The target was a carrier domain-containing protein from Actinomycetes.

Target sequence: MPQHDTRPEPDHQRVEDTVLDLLAEILYVERDTVRSDTEFTAQGLDSILAVEYLAQVHEALGVKVTLEELHDLGTPGALAARVRQAPAGTGAGHGPHREGREGAV

Starting minibinder sequence: SKEREKFYEFLEKEFREMTKDRKEPEVSFDDMIEVAKRNNVDVDEEKLRELYIVRAEYRGLEDKNVPIGEEDFLAIMYIYFRRQGLIEEILRR

Folding the sequences together gives this model.
């Protein structure tokens, strides 16, 4: 698909696409079977795969999301929203966690 | 899912055997390589290290050789073996 727009895609679209792409890859399913509005556990993400999934999200998007946060967020759509609210960070684990704005170094 | 759970049992056994005499139930990257070698003659060490490094960075570990616990071991090794296409073959043996 050629780049139709000379401007970058909006960040929310790219984040959601990445979150879903990684989920499909981690679950080893076709991309069109993962849904942003369905709970991770209902789509087959167990706690073991969730560990790797979140590490891959951190690698790709620079935001560290904990297993506890993932459980509370529940769905890929909510995760994408959470990632968009984080500062664009490094892969070094600086400040994806939002408690008190730590990690803005 | 049933295949994945059976493979976790395989990995849990490997982890338990490696760590039964250790003070801490942890394994090194070299331990992960050994598990891969025992179950895949042509080990892609670079791919396994990439998985380990991504996980270590996620945990904020400064040393890329810090031993890992069972949960991390299962996640890394399951993904590695799955990407190599070896899950079914290992479970049949």
């Amino acid at each position: 698909m050629p780049q139709h727009d000379t401007r970058p895609e909006p960040d929310h679209q790219r984040v959601e696409d990445t979150v879903l792409d990684l989920l499909a890859e981690i679950l080893y399913v076709e991309r069109d079977t993962v849904r942003s509005d369905t709970e991770f556990t209902a789509q087959g993400l167990d706690s073991i795969l969730a560990v790797e999934y979140l590490a891959q999200v951190h690698e790709a998007l620079g935001v560290k999301v904990t297993l506890e946060e993932l459980h509370d967020l529940g769905t890929p759509g909510a995760l994408a929203a959470r990632v968009r609210q984080a500062p664009a960070g490094t892969g070094a684990g600086h400040g994806p966690h939002r408690e008190g704005r730590e990690g803005a170094v | 899912s049933k295949e994945r759970e059976k493979f976790y049992e395989f990995l849990e056994k490997e982890f338990r055997e490696m760590t039964k005499d250790r003070k801490e139930p942890e394994v090194s990257f070299d331990d992960m390589i050994e598990v891969a070698k025992r179950n895949n003659v042509d080990v892609d060490e670079e791919k396994l290290r990439e998985l380990y490094i991504v996980r270590a960075e996620y945990r904020g570990l400064e040393d890329k050789n810090v031993p890992i616990g069972e949960e991390d071991f299962l996640a890394i090794m399951y993904i590695y073996f799955r990407r190599q296409g070896l899950i079914e073959e290992i479970l049949r043996r």

All structures and outcomes described here were computed, and none was measured in an experiment.

Trial 1 made R55W in the binder's third helix, where Arg55 had packed against the target's Val51. Predicted binding was sharply reduced, and the model could no longer place the binder reliably. A rigid indole may have fitted poorly where a flexible, charged side chain had lain.

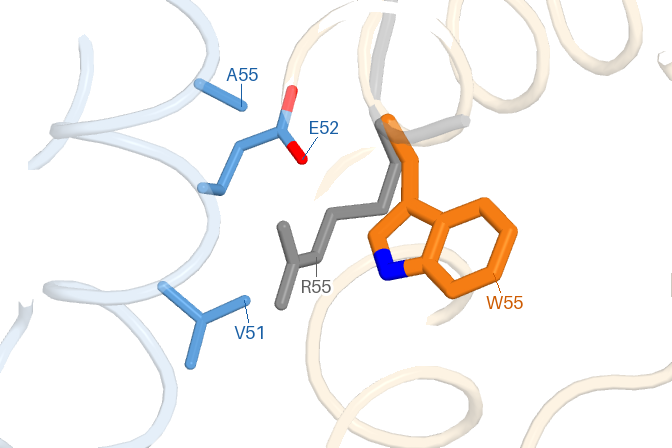
R55W on the earlier pose near target Val51, Glu52 and Ala55, with the old side chain gray, the new one orange and target residues blue. Only one of the repeated predictions is pictured each time, with dashes for its possible hydrogen bonds; a bond that most other predictions lack is treated as absent in the text.

Trial 2 made E57L + Y58S in the same helix of the starting design. Glu57 had no lasting contact with the target, and Tyr58 only grazed its Leu67. The variant was predicted to bind far more weakly, with no dependable docked position. Losing the aromatic ring may have mattered, but the two substitutions were not separated.

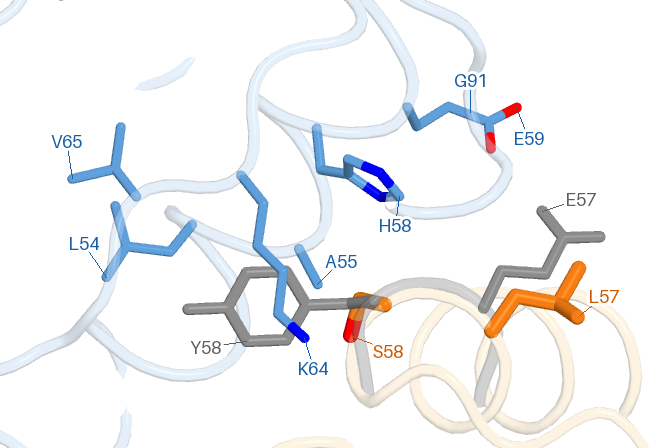
E57L + Y58S on the earlier pose, near target Leu54, Ala55, His58, Glu59 and Lys64.

Trial 3 made E62P + L74V. Glu62 lay in a loop without a regular target partner, while Leu74, in the fourth helix, rested on the target's Ile48. Predicted binding improved, and this became the best design so far. Pro62 also stayed off the target, and Val74 touched Ile48 only lightly. Elsewhere, binder Val54 gained packing against target Gln56, and binder Arg55 formed a salt bridge with target Glu52. A smaller side chain or a stiffer loop may have let the third helix settle, though neither substitution could be credited alone.

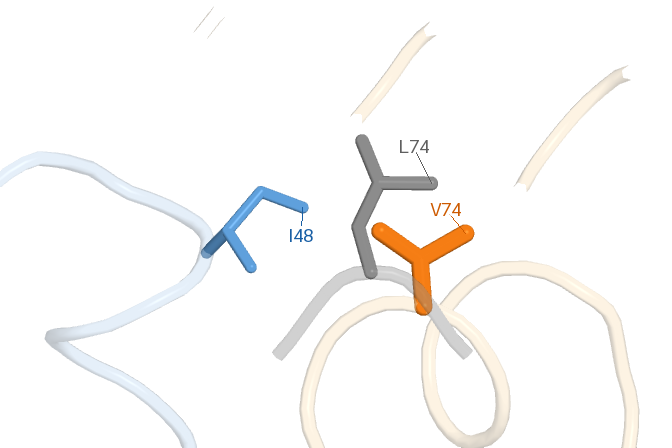
L74V beside target Ile48.

Trial 4 added Y8N + E71Y to that design. Tyr8, in the first helix, had hydrogen-bonded to the target's Asp46 and packed against both it and Ile48, while Glu71, in the fourth, just brushed Ile48. The calculation strongly disfavored the pair and gave no convincing complex. Asparagine can donate a hydrogen bond but lacks tyrosine's reach and broad face. Added bulk at 71 could also have contributed.

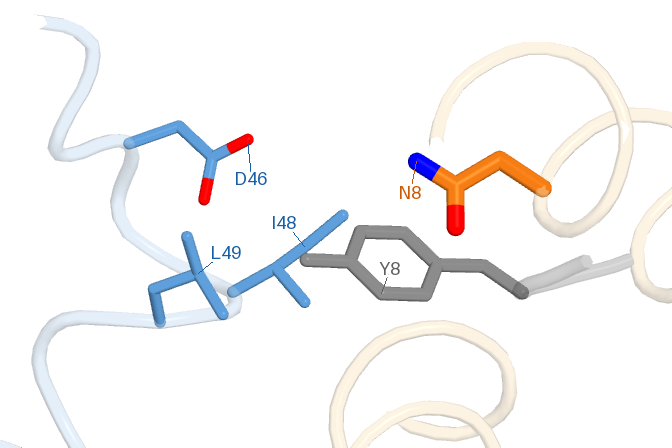
Y8N near target Asp46, Ile48 and Leu49.

Trial 5 made R82Y in the fourth helix. Arg82 had hydrogen-bonded to the backbone of the target's Glu25 and Ile26 and leaned on its Tyr28. The result was a much poorer predicted binder, with an uncertain placement. Arginine can donate to several backbone carbonyls at once, which a single tyrosine hydroxyl probably could not match.

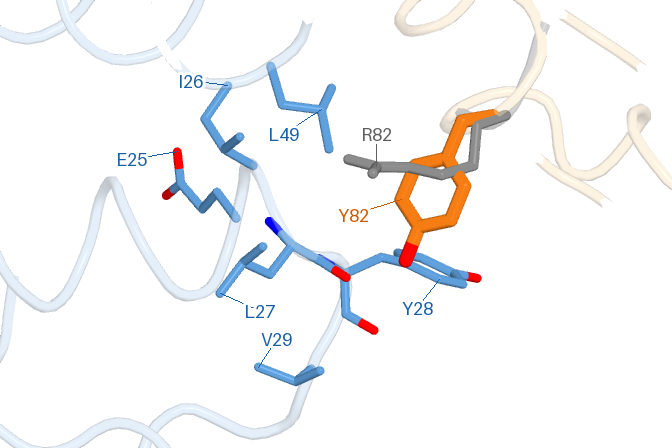
R82Y on the earlier pose, near target Glu25, Ile26, Leu27 and Tyr28.

Trial 6 made R59E in the third helix, where Arg59 had only skimmed the target's Val51. Predicted binding was essentially unchanged, and the substitution was not kept. The binder shifted on the target, yet Glu59 made the same faint contact. Tolerance of a charge reversal suggested that this side chain contributed little.

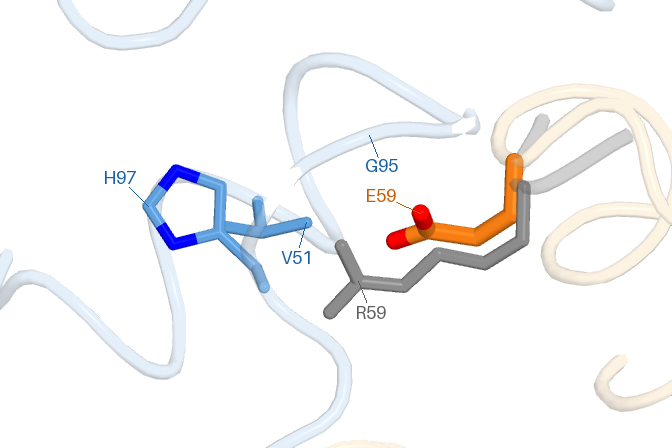
R59E near target Val51, Gly95 and His97, with the old binder laid onto the new pose.

Trial 7 made Y58R. In the best design so far, Tyr58 packed against the target's Leu54, Ala55, His58 and Lys64. It also hydrogen-bonded through its backbone to Lys64, and to the backbone of target Val65. The substitution was predicted to be very harmful, and no trustworthy binding mode emerged. Arginine probably could not reproduce the ring's packing, and its charge may have been unwelcome beside Lys64.

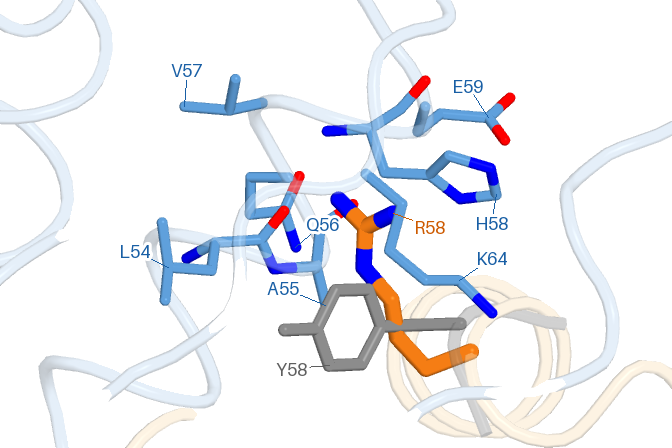
Y58R on the earlier pose, near target Leu54, Ala55, His58, Glu59 and Lys64.

Trial 8 made Y8P, replacing the tyrosine that engaged the target's Asp46 and Ile48. Predicted binding fell steeply, and the binder's position became unclear. Proline offers neither an aromatic face nor a hydroxyl, and it may also have distorted the first helix.

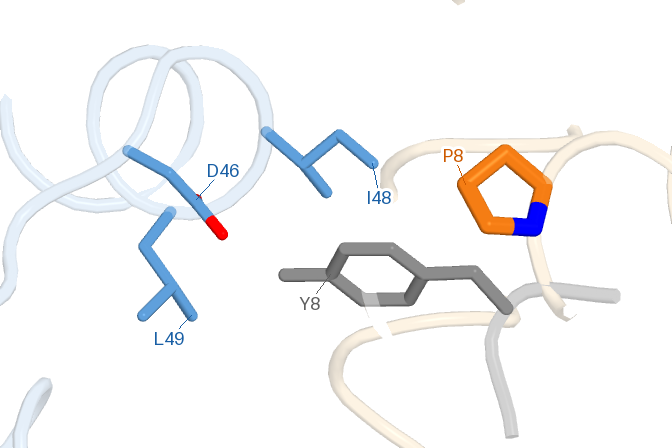
Y8P near target Asp46, Ile48 and Leu49.

Trial 9 made E71S + Y78S in the fourth helix. Glu71 had lightly touched the target's Ile48, and Tyr78 had covered its Leu49. This variant was predicted to bind much more weakly and could not be docked with confidence. Uncovering the hydrophobic Leu49 was a plausible cause, although a role for Ser71 could not be excluded.

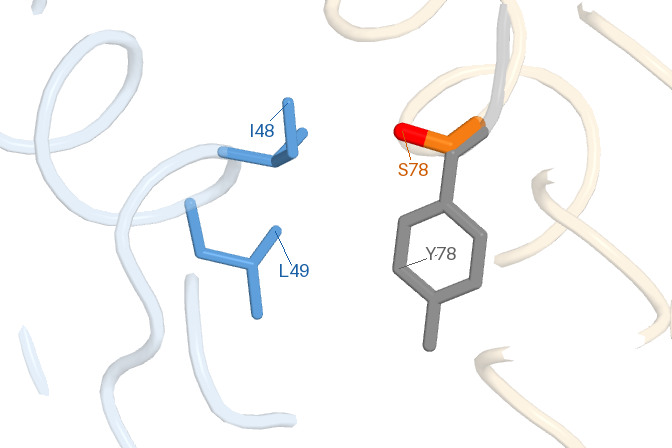
Y78S on the earlier pose, near target Ile48 and Leu49.

Trial 10 made Y58A, at the tyrosine lying against the target's Leu54, Ala55, His58 and Lys64. It was heavily disfavored by the calculation, which found no reliable arrangement of the two proteins. Alanine suits a helix and adds no charge, so the missing tyrosine side chain was the likeliest explanation.

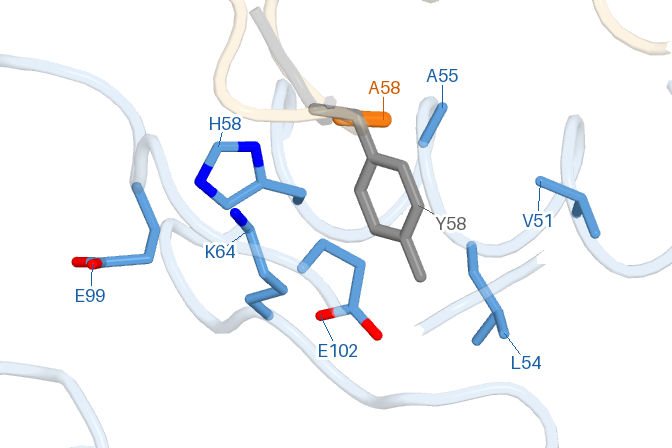
Y58A on the earlier pose, near target Val51, Leu54, Ala55, His58 and Lys64.

Trial 11 made Y8N + L51F. Tyr8 had held the target's Asp46 and Ile48, and Leu51, in the third helix, had made glancing contact with its Glu52 and Gln56. The variant was a far poorer predicted binder, without a well-defined complex. All three variants lacking Tyr8 had fared badly, which pointed to its loss and left the effect of Phe51 unknown.

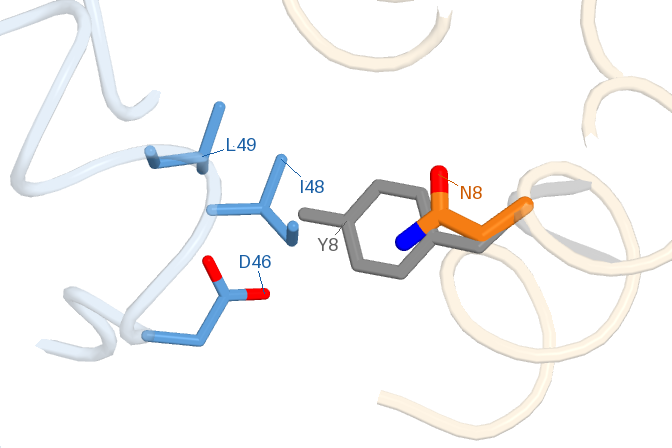
Y8N on the earlier pose, near target Asp46, Ile48 and Leu49.

Trial 12 made E26L in a binder loop, where Glu26 had no persistent contact with the target. The substitution was predicted to be helpful and was carried forward, joining E62P + L74V in the best design so far. Leu26 made no lasting contact either, so the interface did not explain the gain. An effect on the binder's own fold or net charge was possible.

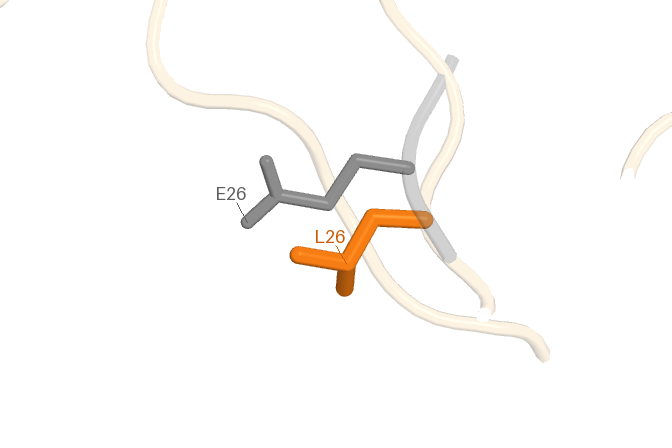
E26L, with no target residue close enough to be drawn.

Trial 13 added L61I + A75G. Leu61 sat in a loop with no consistent target contact, and Ala75, in the fourth helix, packed against the target's Ile48. The variant was predicted to bind more tightly and became the best design so far. Ile61 remained off the target and Gly75 only brushed Ile48, while binder Ile79 picked up packing against target Glu52. Removing a methyl group may have let the helix sit more comfortably, but the loop substitution could equally have been responsible.

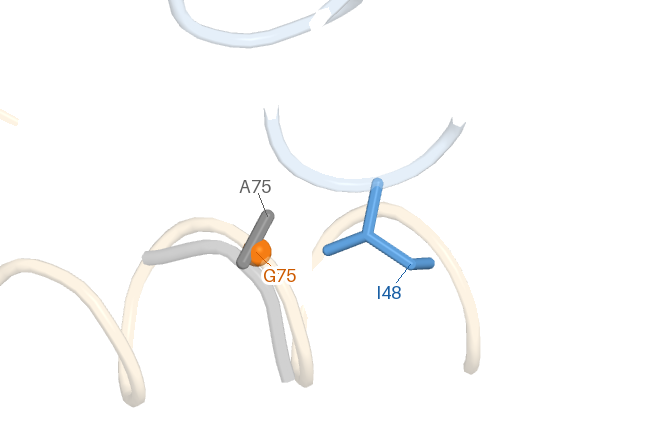
A75G beside target Ile48.

Trial 14 made E71W in that design, where Glu71 lay at the fringe of the target's Ser47, Ile48 and Val51. Predicted binding was greatly reduced. Trp71 packed against all three residues, but binder Ile79 lost its contact with target Glu52. The large ring may have propped the fourth helix away from the surface, so that extra local packing came at the expense of the wider fit.

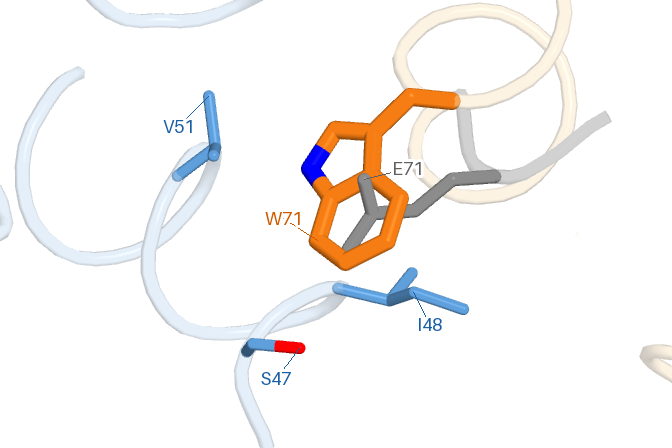
E71W near target Ser47, Ile48 and Val51.

Trial 15 made R55L + Y78R. Arg55 had packed against the target's Val51 and paired with its Glu52, while Tyr78 had rested on its Leu49. The pair was predicted to be very harmful, leaving the binder's placement unresolved. Leucine could not form the salt bridge, and arginine brought a charge to a hydrophobic contact. Either could have accounted for the loss.

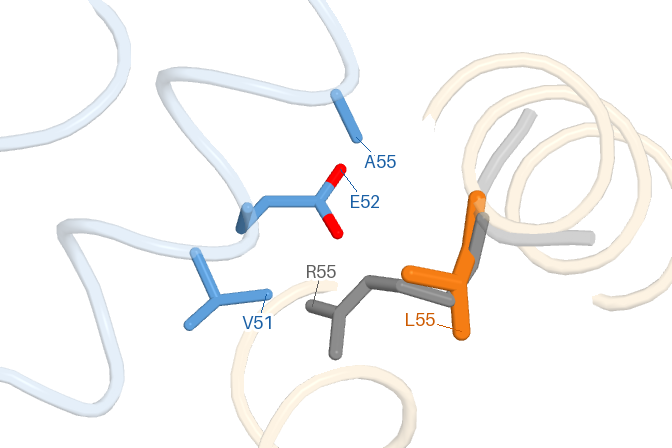
R55L on the earlier pose, near target Val51, Glu52 and Ala55.

Trial 16 made R55W + Y58A, replacing both the arginine that met the target's Val51 and Glu52 and the tyrosine that spanned its Leu54, Ala55, His58 and Lys64. The calculation strongly disfavored the combination. The binder moved, with Trp55 against target Ile48 and Val51, and Ala58 against Val51. Binder Glu57 and Arg83 formed salt bridges with target Lys64 and Glu52, respectively, and binder Arg82 packed against target Ile26. However, binder Val54 lost its hold on target Ala55, Gln56 and Glu59. The new contacts apparently could not replace the third helix's earlier fit.

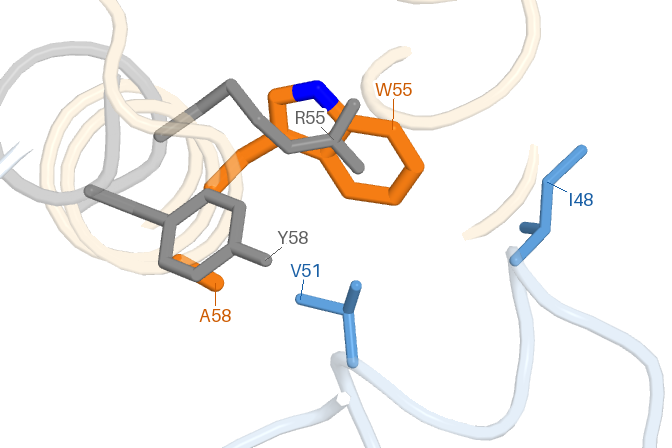
R55W + Y58A near target Ile48 and Val51, with the old binder laid onto the new pose.

Trial 17 made R4A + G60A. Arg4, in the first helix, had formed a salt bridge with the target's Asp46, hydrogen-bonded to its Gly44 backbone and packed against its Leu49. Gly60, in a loop, had just reached target Lys64. Predicted binding dropped markedly. Neither alanine kept a steady contact, and binder Arg82 lost its hydrogen bond to the backbone of target Glu25. Losing Arg4's interactions was the more obvious explanation, though alanine at 60 might also have strained the loop.

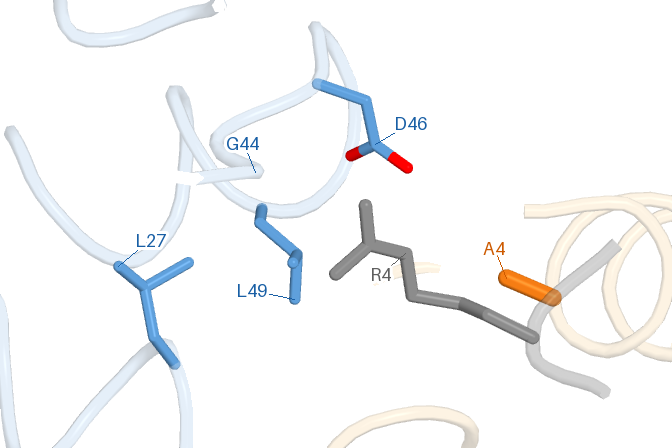
R4A near target Leu27, Gly44, Asp46 and Leu49.

Trial 18 made Y58A again, now in the design that also carried E26L and L61I + A75G. Tyr58 still had its packing and hydrogen bonds around the target's Leu54, Ala55, His58, Lys64 and Val65. The variant was predicted to bind far more weakly. Ala58 merely grazed target Val51, and binder Val54 lost contact with target Gln56 and Glu59. Binder Arg55 gained a hydrogen bond to the backbone of target Ile48, and binder Glu71 packed against that residue, without making up the loss. Tyr58 therefore seemed to position its helix as well as supply contacts.

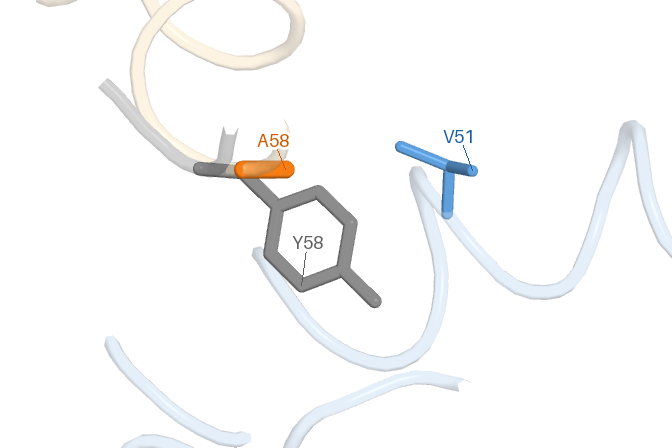
Y58A near target Val51, with the old binder laid onto the new pose.

The best design overall came from trial 13 and carried E26L + L61I + E62P + L74V + A75G. It was a far better predicted binder than the starting design, with a confidently modelled interface.

Final sequence: SKEREKFYEFLEKEFREMTKDRKEPLVSFDDMIEVAKRNNVDVDEEKLRELYIVRAEYRGIPDKNVPIGEEDFVGIMYIYFRRQGLIEEILRR

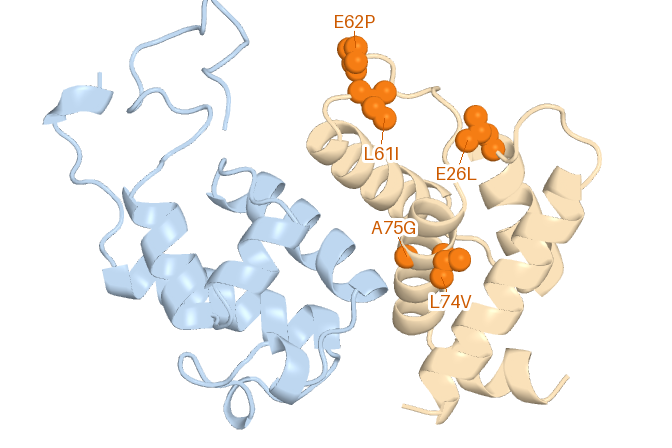
The final complex, with the target pale blue, the binder pale orange and side chains that differ from the start as orange spheres.

The predictions favored a binder that held this target with arginines and tyrosines from three helices. Arginines suited the acidic side chains and backbone carbonyls: binder Arg4 met target Asp46 and Gly44, Arg55 met target Glu52 while packing on Val51, and Arg82 met the backbone of target Glu25 and Ile26. Tyrosines combined packing with hydrogen bonding, Tyr8 at target Asp46 and Ile48, and Tyr58 across target Leu54, Ala55, His58, Lys64 and Val65. Binder Tyr78 covered target Leu49. The evidence was most direct for positions 8, 55, 58 and 82, since 4 and 78 were changed only in pairs. Binder Val54 and Ile79 added packing, and Arg83 a salt bridge to target Glu25, but these were never varied.

Facing target Ile48, the favored designs had small residues, Val74 and Gly75, although each arrived with a loop substitution. Leu26 was favored without an evident contact, and position 59 tolerated either charge. The predictions argued against tryptophan at 55 or 71, tyrosine at 82, proline at 8, and a small or positively charged residue at 58.